Designing a minibinder against ChpC

We start with a helical minibinder of 92 residues, set against the chemosensory pili system protein ChpC. Its fifth helix lies along a largely hydrophobic stretch of the target, and its third helix covers a neighboring patch. Every structure and every change in binding here is a computational prediction, unconfirmed by measurement.

The target sequence is: MKENSQSLSCVMVPVCDRQLLLPNVSIAEVVDFSSTDAGANTPEWLVGFLDWRGLTLPVISYDAANGGSLTVPGDNRGRIIVLNTIGPAHQQAPFMALIIQGIPSQARLEEDQIRQLDGEAGPADLMQVEVDGETAWIPNLEYLESLALNAKP

The starting binder is: ARERRERLADRLAALLAEYFPAFSRAEWRRRVLEGRSLLNNLMLDYFYPGEPGEEARRLGARPATPEIRARAYELFRQYFAAWIAFIVEMAQ

Here is the predicted structure of the unmutated complex.
Amino acid sequence: MKENSQSLSCVMVPVCDRQLLLPNVSIAEVVDFSSTDAGANTPEWLVGFLDWRGLTLPVISYDAANGGSLTVPGDNRGRIIVLNTIGPAHQQAPFMALIIQGIPSQARLEEDQIRQLDGEAGPADLMQVEVDGETAWIPNLEYLESLALNAKP
Amino acid sequence: ARERRERLADRLAALLAEYFPAFSRAEWRRRVLEGRSLLNNLMLDYFYPGEPGEEARRLGARPATPEIRARAYELFRQYFAAWIAFIVEMAQ
């Protein structure tokens, strides 16, 4: 255990009223969000589309997908985070995007810095955790990916 | 999940060393276990298009067959999924 080797590089990702915890490897890139019209009659969880490295990616609201409401960040404070997908359609859709409320922060975790909490999970949640005294949620990426796969420009 | 993550890192390192011999398998393994975002550039510039870009060619990349591309996509997917599973296990 190489002097413990097991310090993990993670990020804390701000969404509307909470933070998401993701391993650093899940994040492909964070880009600025420019507000645009989402179009009429789209699901609330579909914010819009991002042209990214020659791909067109749906931009999903975790908050709306989880049963809450989309909150569009104001004053250029929002960002879009591009994530590596983990579900069975990875080869067809290796990336997805979420609107987020600000710049993610780094978190380097030791084994004693994270524990499960008993929060009631919504559909986009995998587990509520406490990370070095702060509450976060590990998101259900496969659920979010399923929404992204059904989004069409 | 720690043991599975480490086994997947070994398999990824072997694949990367085969197609990018600029680093040894041990060096690749260390890089993938540290959780760096290096893998996304390899996906976008080499494995995803199926023909290496200019930077991949500078690193000595060989053309990947469709079978090897499919294996690489599946290894990447499993590796990303294993990190999620590992964080869940640490919390429990």
């Amino acid at each position: 255990m190489k002097e413990n080797s097991q310090s993990l590089s993670c990020v804390m990702v701000p969404v509307c009223d909470r933070q998401l915890l993701l391993p650093n490897v899940s994040i492909a890139e964070v880009v600025d969000f420019s507000s645009t019209d989402a179009g009429a009659n789209t699901p609330e969880w579909l914010v819009g589309f991002l042209d990214w490295r020659g791909l067109t990616l749906p931009v999903i609201s975790y908050d709306a997908a989880n049963g809450g409401s989309l909150t569009v960040p104001g004053d250029n404070r929002g960002r879009i985070i591009v994530l590596n997908t983990i579900g069975p359609a990875h080869q067809q859709a290796p990336f997805m995007a979420l609107i987020i409320q600000g710049i993610p922060s780094q978190a380097r975790l030791e084994e004693d810095q994270i524990r499960q909490l008993d929060g009631e999970a919504g559909p986009a949640d995998l587990m509520q955790v406490e990370v070095d005294g702060e509450t976060a949620w590990i998101p259900n990426l496969e659920y979010l990916e399923s929404l992204a796969l059904n989004a069409k420009p | 999940a720690r043991e599975r993550r480490e086994r997947l890192a070994d398999r990824l390192a072997a694949l990367l060393a085969e197609y990018f011999p600029a680093f040894s398998r041990a060096e690749w393994r260390r890089r993938v276990l540290e959780g760096r975002s290096l893998l996304n550039n390899l996906m976008l510039d080499y494995f995803y298009p199926g023909e290496p870009g200019e930077e991949a060619r500078r690193l000595g990349a060989r053309p990947a067959t469709p079978e090897i591309r499919a294996r690489a996509y599946e290894l990447f997917r499993q590796y990303f999924a294993a990190w999620i599973a590992f964080i869940v296990e640490m919390a429990q």

On the binder's fifth helix, Phe80, Trp83, Ile84 and Ile87 gather around target Pro23 and Val25, while Ala91 makes a backbone hydrogen bond with target Gln116. From the third helix, Leu44 rests against target Trp52, Arg53 and Phe95. Each candidate edits the best binder so far, which we call the template, and is compared with it.

For the p.Glu34Thr variant, predicted affinity stays level with the template. This glutamate on the second helix only grazes target Ser9, and threonine finds no lasting partner, so little seems to be at stake. We keep the starting design.

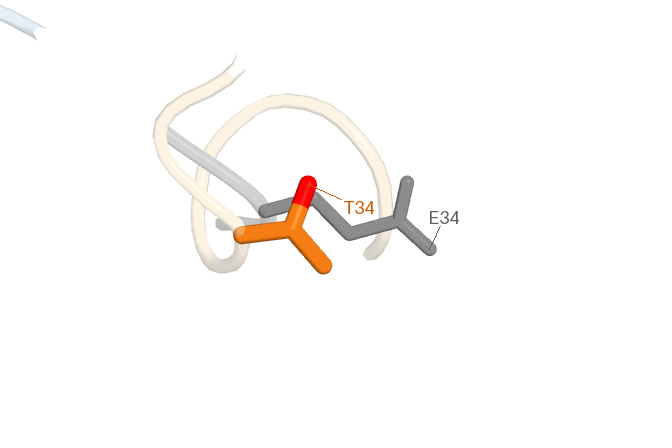
The p.Glu34Thr edit, with the old side chain gray and the new one orange; target residues, blue in close-ups, are too distant to appear here. Only one of the repeated predictions is pictured each time, with dashes for its possible hydrogen bonds; a bond that most other predictions lack is treated as absent in the text.

With p.Ala91Val, modelled binding goes down. Alanine sits against target Ile114 and Arg115. Valine also touches target Gln116 and Met127, but the backbone hydrogen bond to Gln116 disappears. Its branched side chain probably holds the two backbones apart, so alanine stays.

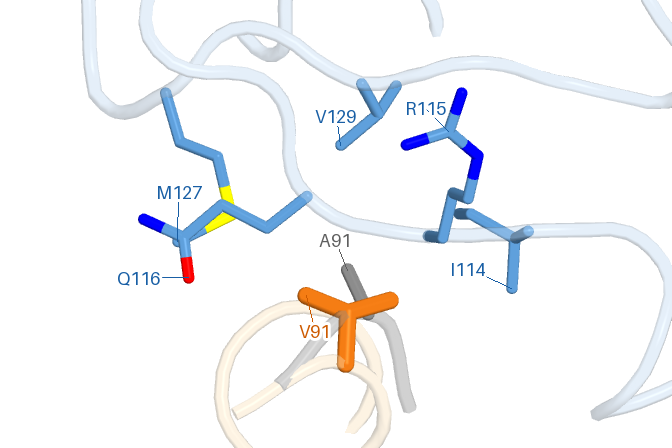
The p.Ala91Val edit beside target Ile114, Arg115, Gln116 and Met127.

The next edit, p.Trp83Glu, is predicted to stabilize the complex. Tryptophan lies against target Leu8, Pro23 and Val25, and glutamate keeps the latter two. Nearby, binder Tyr79 now reaches target Val25, and binder Ile84 reaches target Ile86. An acid is no obvious match for this nonpolar surface, so the benefit may come from removing a bulky ring and letting the helix settle. This candidate becomes the template.

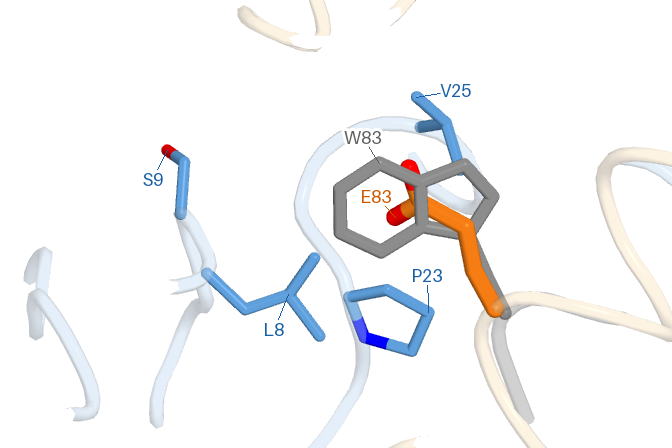
The p.Trp83Glu edit near target Leu8, Pro23 and Val25.

Now we take p.Glu6Asn with p.Ala70Ser, and computed affinity is maintained. On the first helix, position 6 gives up a faint contact with target Gln6. On the fifth, serine retains alanine's backbone hydrogen bond to target Gln91 and adds one from its side chain, which may merely replace a bond to water. Neither edit is kept.

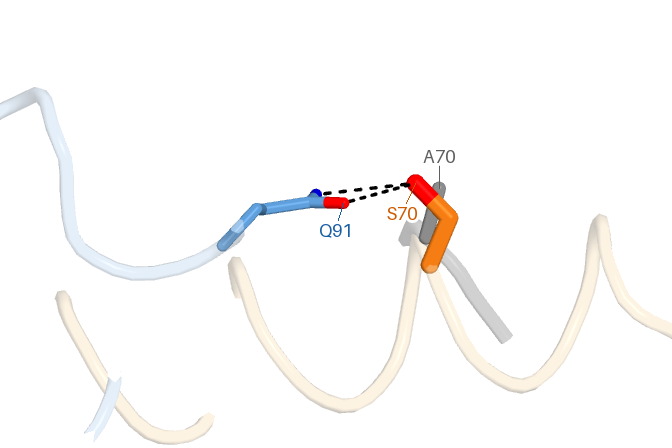
The p.Ala70Ser edit next to target Gln91.

For p.Arg2Gln, the prediction is no effect on binding. The first helix loses its salt bridge to target Glu111, and glutamine only brushes target Gln6. That charge pair appears dispensable, and the template stands.

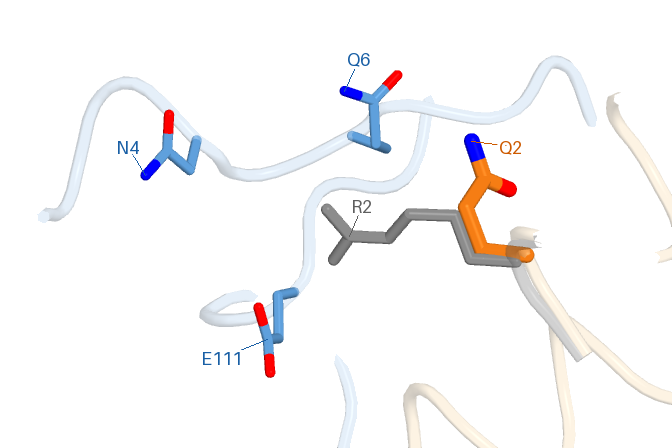
The p.Arg2Gln edit with target Asn4, Gln6 and Glu111.

The p.Arg77Val edit spares predicted affinity. Valine cannot make arginine's hydrogen bond to the backbone of target Ile86, but it still packs against that residue and target His90. Along the same helix, binder Glu74 gains a hydrogen bond to that histidine, which may compensate. We stay with arginine.

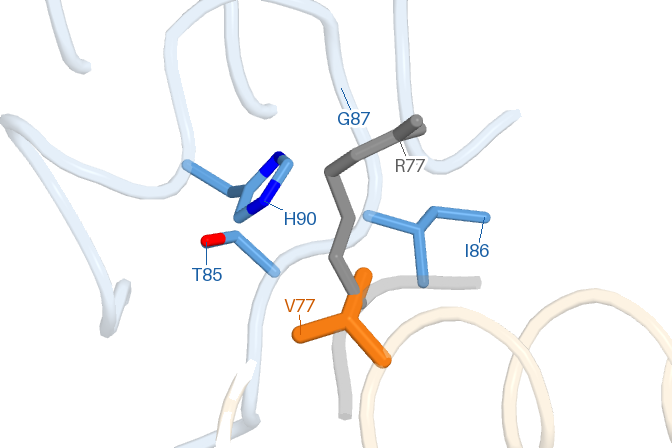
The p.Arg77Val edit beside target Ile86 and His90.

For the p.Arg5Asp variant, expected affinity falls. This first-helix arginine only skims target Gln6 and Leu8, and aspartate makes no persistent contact, so the contacts hardly explain the loss. Reversing the charge may matter at longer range. The edit is dropped.

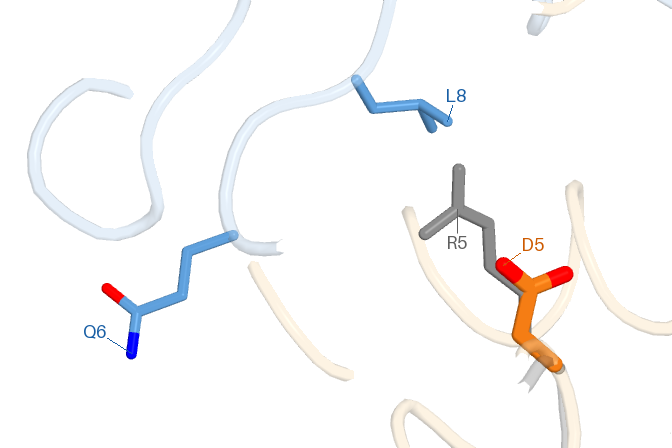
The p.Arg5Asp edit near target Gln6 and Leu8.

What happens with p.Gly35Asn and p.Glu83Val together? Modelled binding stays put. In the binder's loop, asparagine keeps glycine's backbone bond to target Asn24, adds packing on target Leu8 and Val25, and bonds to the latter's backbone. Valine at 83 trades target Val25 for Leu8 while holding Pro23. Binder Asn40 and Met43 lose contacts, perhaps offsetting the gains, and we carry neither edit forward.

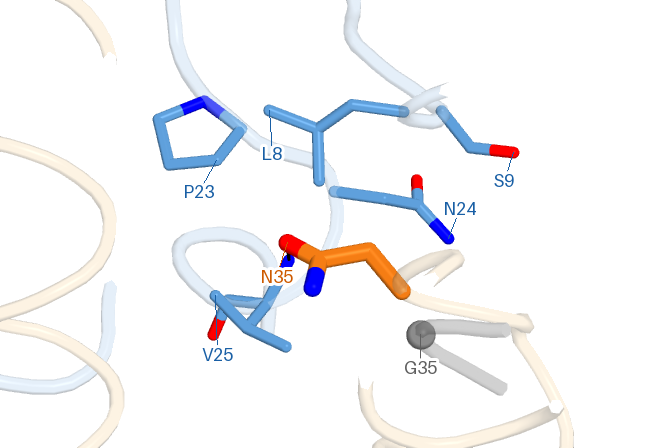
The p.Gly35Asn edit among target Leu8, Asn24 and Val25.

Pairing p.Leu44Arg with p.Ile87Tyr leaves the predicted stability of the complex about the same. Arginine at 44 gains a hydrogen bond to the backbone of target Ala28, but loses target Phe95 and brings a positive charge close to target Arg53. Tyrosine at 87 gives up target Ile138 while reaching Leu21, Leu109 and the backbone of Ser9. Gains and costs may cancel, although we cannot separate the edits. The template is unchanged.

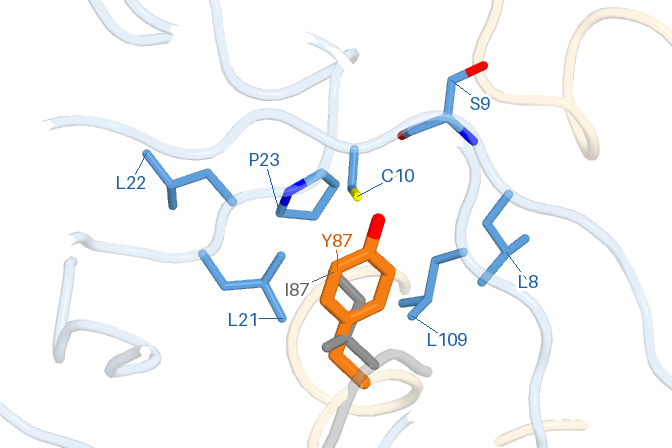
The p.Ile87Tyr edit with target Leu8, Ser9, Cys10, Leu21, Pro23 and Leu109.

Next comes p.Phe80Ile, and computed affinity improves. Phenylalanine touches target Val25 and Asn84; isoleucine keeps both and adds target Ser26 and Ile86. Around it, binder Phe76 meets target Val25, and binder Tyr73 takes over from binder Asn40 in bonding to target Asn84. A compact, branched side chain seems to fit here better than a flat ring. This is our new template.

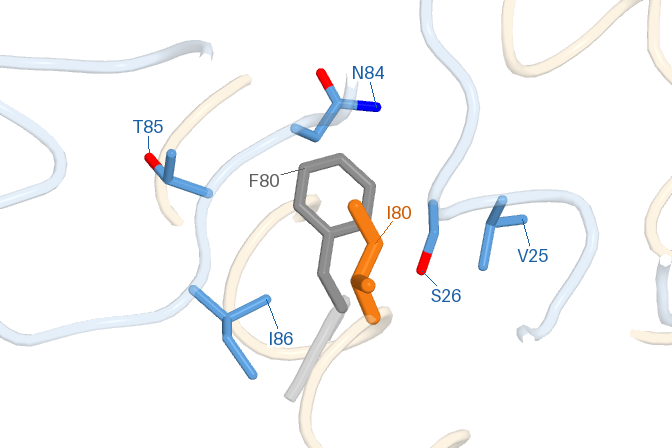
The p.Phe80Ile edit against target Val25, Ser26, Asn84 and Ile86.

For p.Arg36Gly, we see no effect on predicted binding. Either residue at this loop position makes only glancing contact with target Asn24, which suggests the side chain contributes little. The template keeps its arginine.

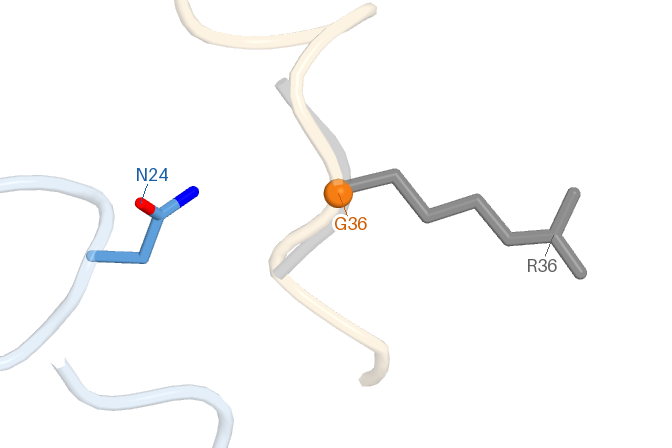
The p.Arg36Gly edit beside target Asn24.

Combining p.Ile80Val and p.Met90Leu spares modelled affinity. Valine loses target Asn84 but holds isoleucine's other partners. Near the end of the fifth helix, methionine spans target Leu8, Leu109, Glu110, Glu111 and Ile114, whereas leucine reaches only Glu111. The interface apparently tolerates this thinner packing, but the pair is not adopted.

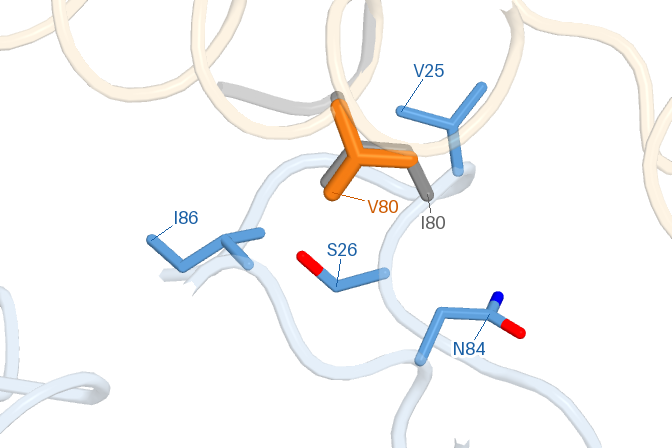
The p.Ile80Val edit with target Val25, Ser26, Asn84 and Ile86.

For the candidate carrying p.Pro49Phe and p.Ile87Leu, predicted affinity rises. Proline on the third helix has no stable partner, while phenylalanine lies against target Trp52, Arg53 and Leu55. Leucine at 87 keeps target Leu8, Pro23 and Ile138, exchanging Cys10 and Leu109 for Leu21 and Leu22. Binder Arg5, Glu6 and Arg30 also pick up contacts near the target's amino terminus. Covering more nonpolar surface is a plausible explanation, but neither edit can claim the credit alone. Both enter the template.

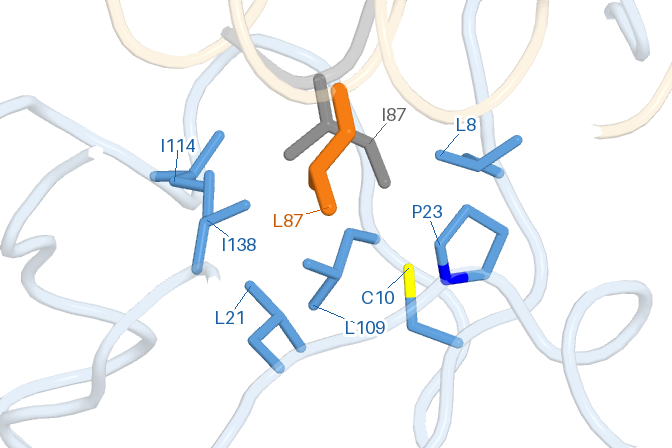
The p.Ile87Leu edit among target Leu8, Cys10, Leu21, Pro23 and Ile138.

With p.Met90Ala, computed binding stays put. Methionine's broad packing shrinks to a light touch on target Glu111 and Ile114, while binder Phe86 gains contact with that glutamate. Again, a side chain with many neighbors appears replaceable. We retain methionine.

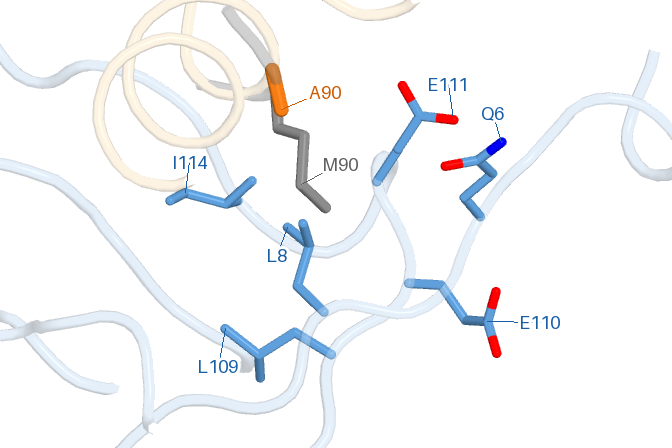
The p.Met90Ala edit near target Leu8, Leu109, Glu111 and Ile114.

Together, p.Arg5Ala and p.Phe49Tyr are predicted to destabilize the complex. Alanine loses arginine's hydrogen bonds to the backbone of target Asn4 and Ser7. Tyrosine stays on target Arg53 and bonds to its backbone, but leaves target Trp52 and Leu55. Either loss could be responsible, and both edits are set aside.

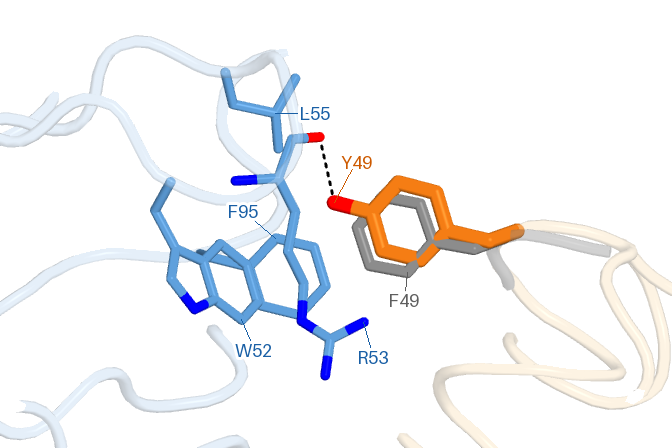
The p.Phe49Tyr edit beside target Trp52, Arg53 and Leu55.

We turn to p.Glu83Leu, and expected affinity is maintained. Glutamate in this template touches target Leu8, Pro23 and Val25, and leucine keeps the first two. As with valine earlier, the charge seems unnecessary, supporting the idea that tryptophan is simply too large. Glutamate remains.

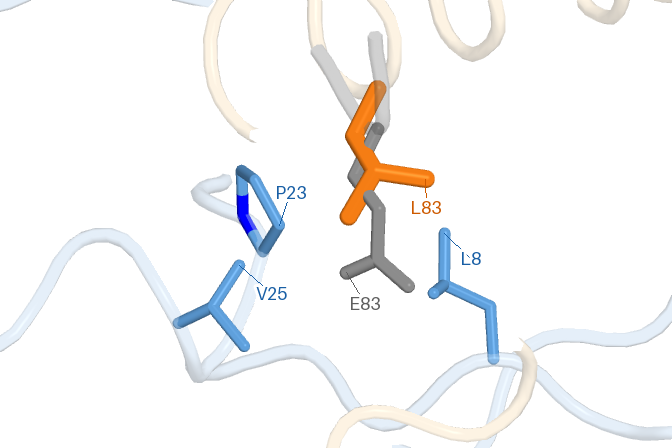
The p.Glu83Leu edit with target Leu8, Pro23 and Val25.

For p.Phe86Leu, the predicted effect on binding is neutral. The fifth-helix phenylalanine rests on target Leu8, which leucine scarcely reaches. That contact appears to matter little, and the template stands.

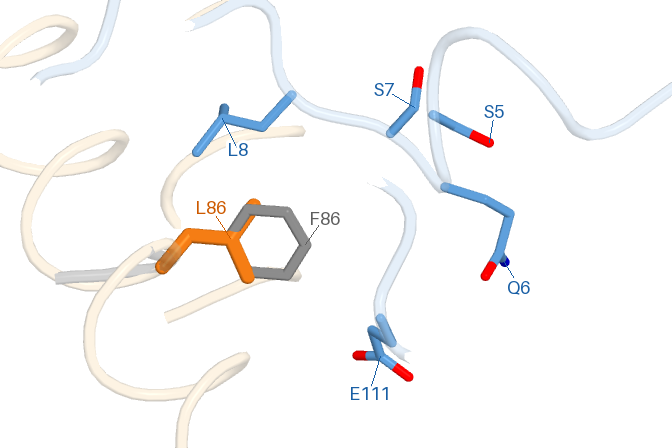
The p.Phe86Leu edit near target Gln6, Leu8 and Glu111.

The best design of the series therefore carries p.Pro49Phe, p.Phe80Ile, p.Trp83Glu and p.Ile87Leu. It is predicted to bind far better than the start, and its interface is modelled with confidence.

Its sequence is: ARERRERLADRLAALLAEYFPAFSRAEWRRRVLEGRSLLNNLMLDYFYFGEPGEEARRLGARPATPEIRARAYELFRQYIAAEIAFLVEMAQ

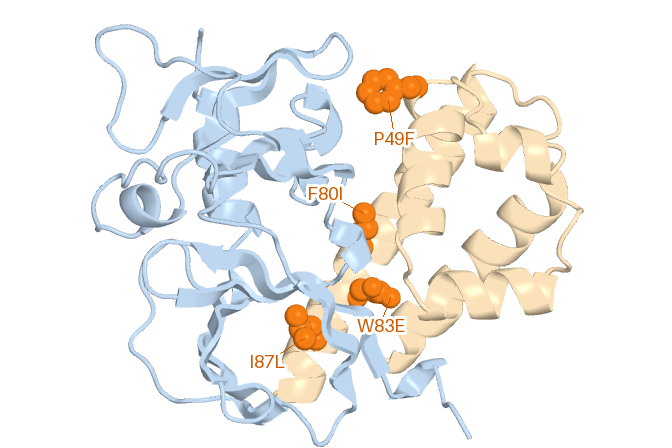
The whole final complex, with the target pale blue, the binder pale orange and the side chains that differ from the start as orange spheres.

So what does ChpC want from a binder? The predictions favor a fifth helix with medium-sized aliphatic side chains at its core: Ile80 against target Val25 and Ile86, Ile84 against target Pro23, and Leu87 among target Leu8, Leu21 and Ile138. They favor something smaller than tryptophan at binder position 83, charged or not, and alanine at 91, where the backbones meet. On the third helix, they favor nonpolar cover for target Trp52 from Leu44 and Phe49, though the gain with Phe49 is seen only alongside Leu87.

Binder Arg5 looks worth keeping, while positions 2, 34, 36, 77, 86 and 90 tolerate the replacements tried. The predictions argue against large rings at 80 and 83, an acid at 5, and valine at 91, where extra packing comes with the loss of a backbone hydrogen bond.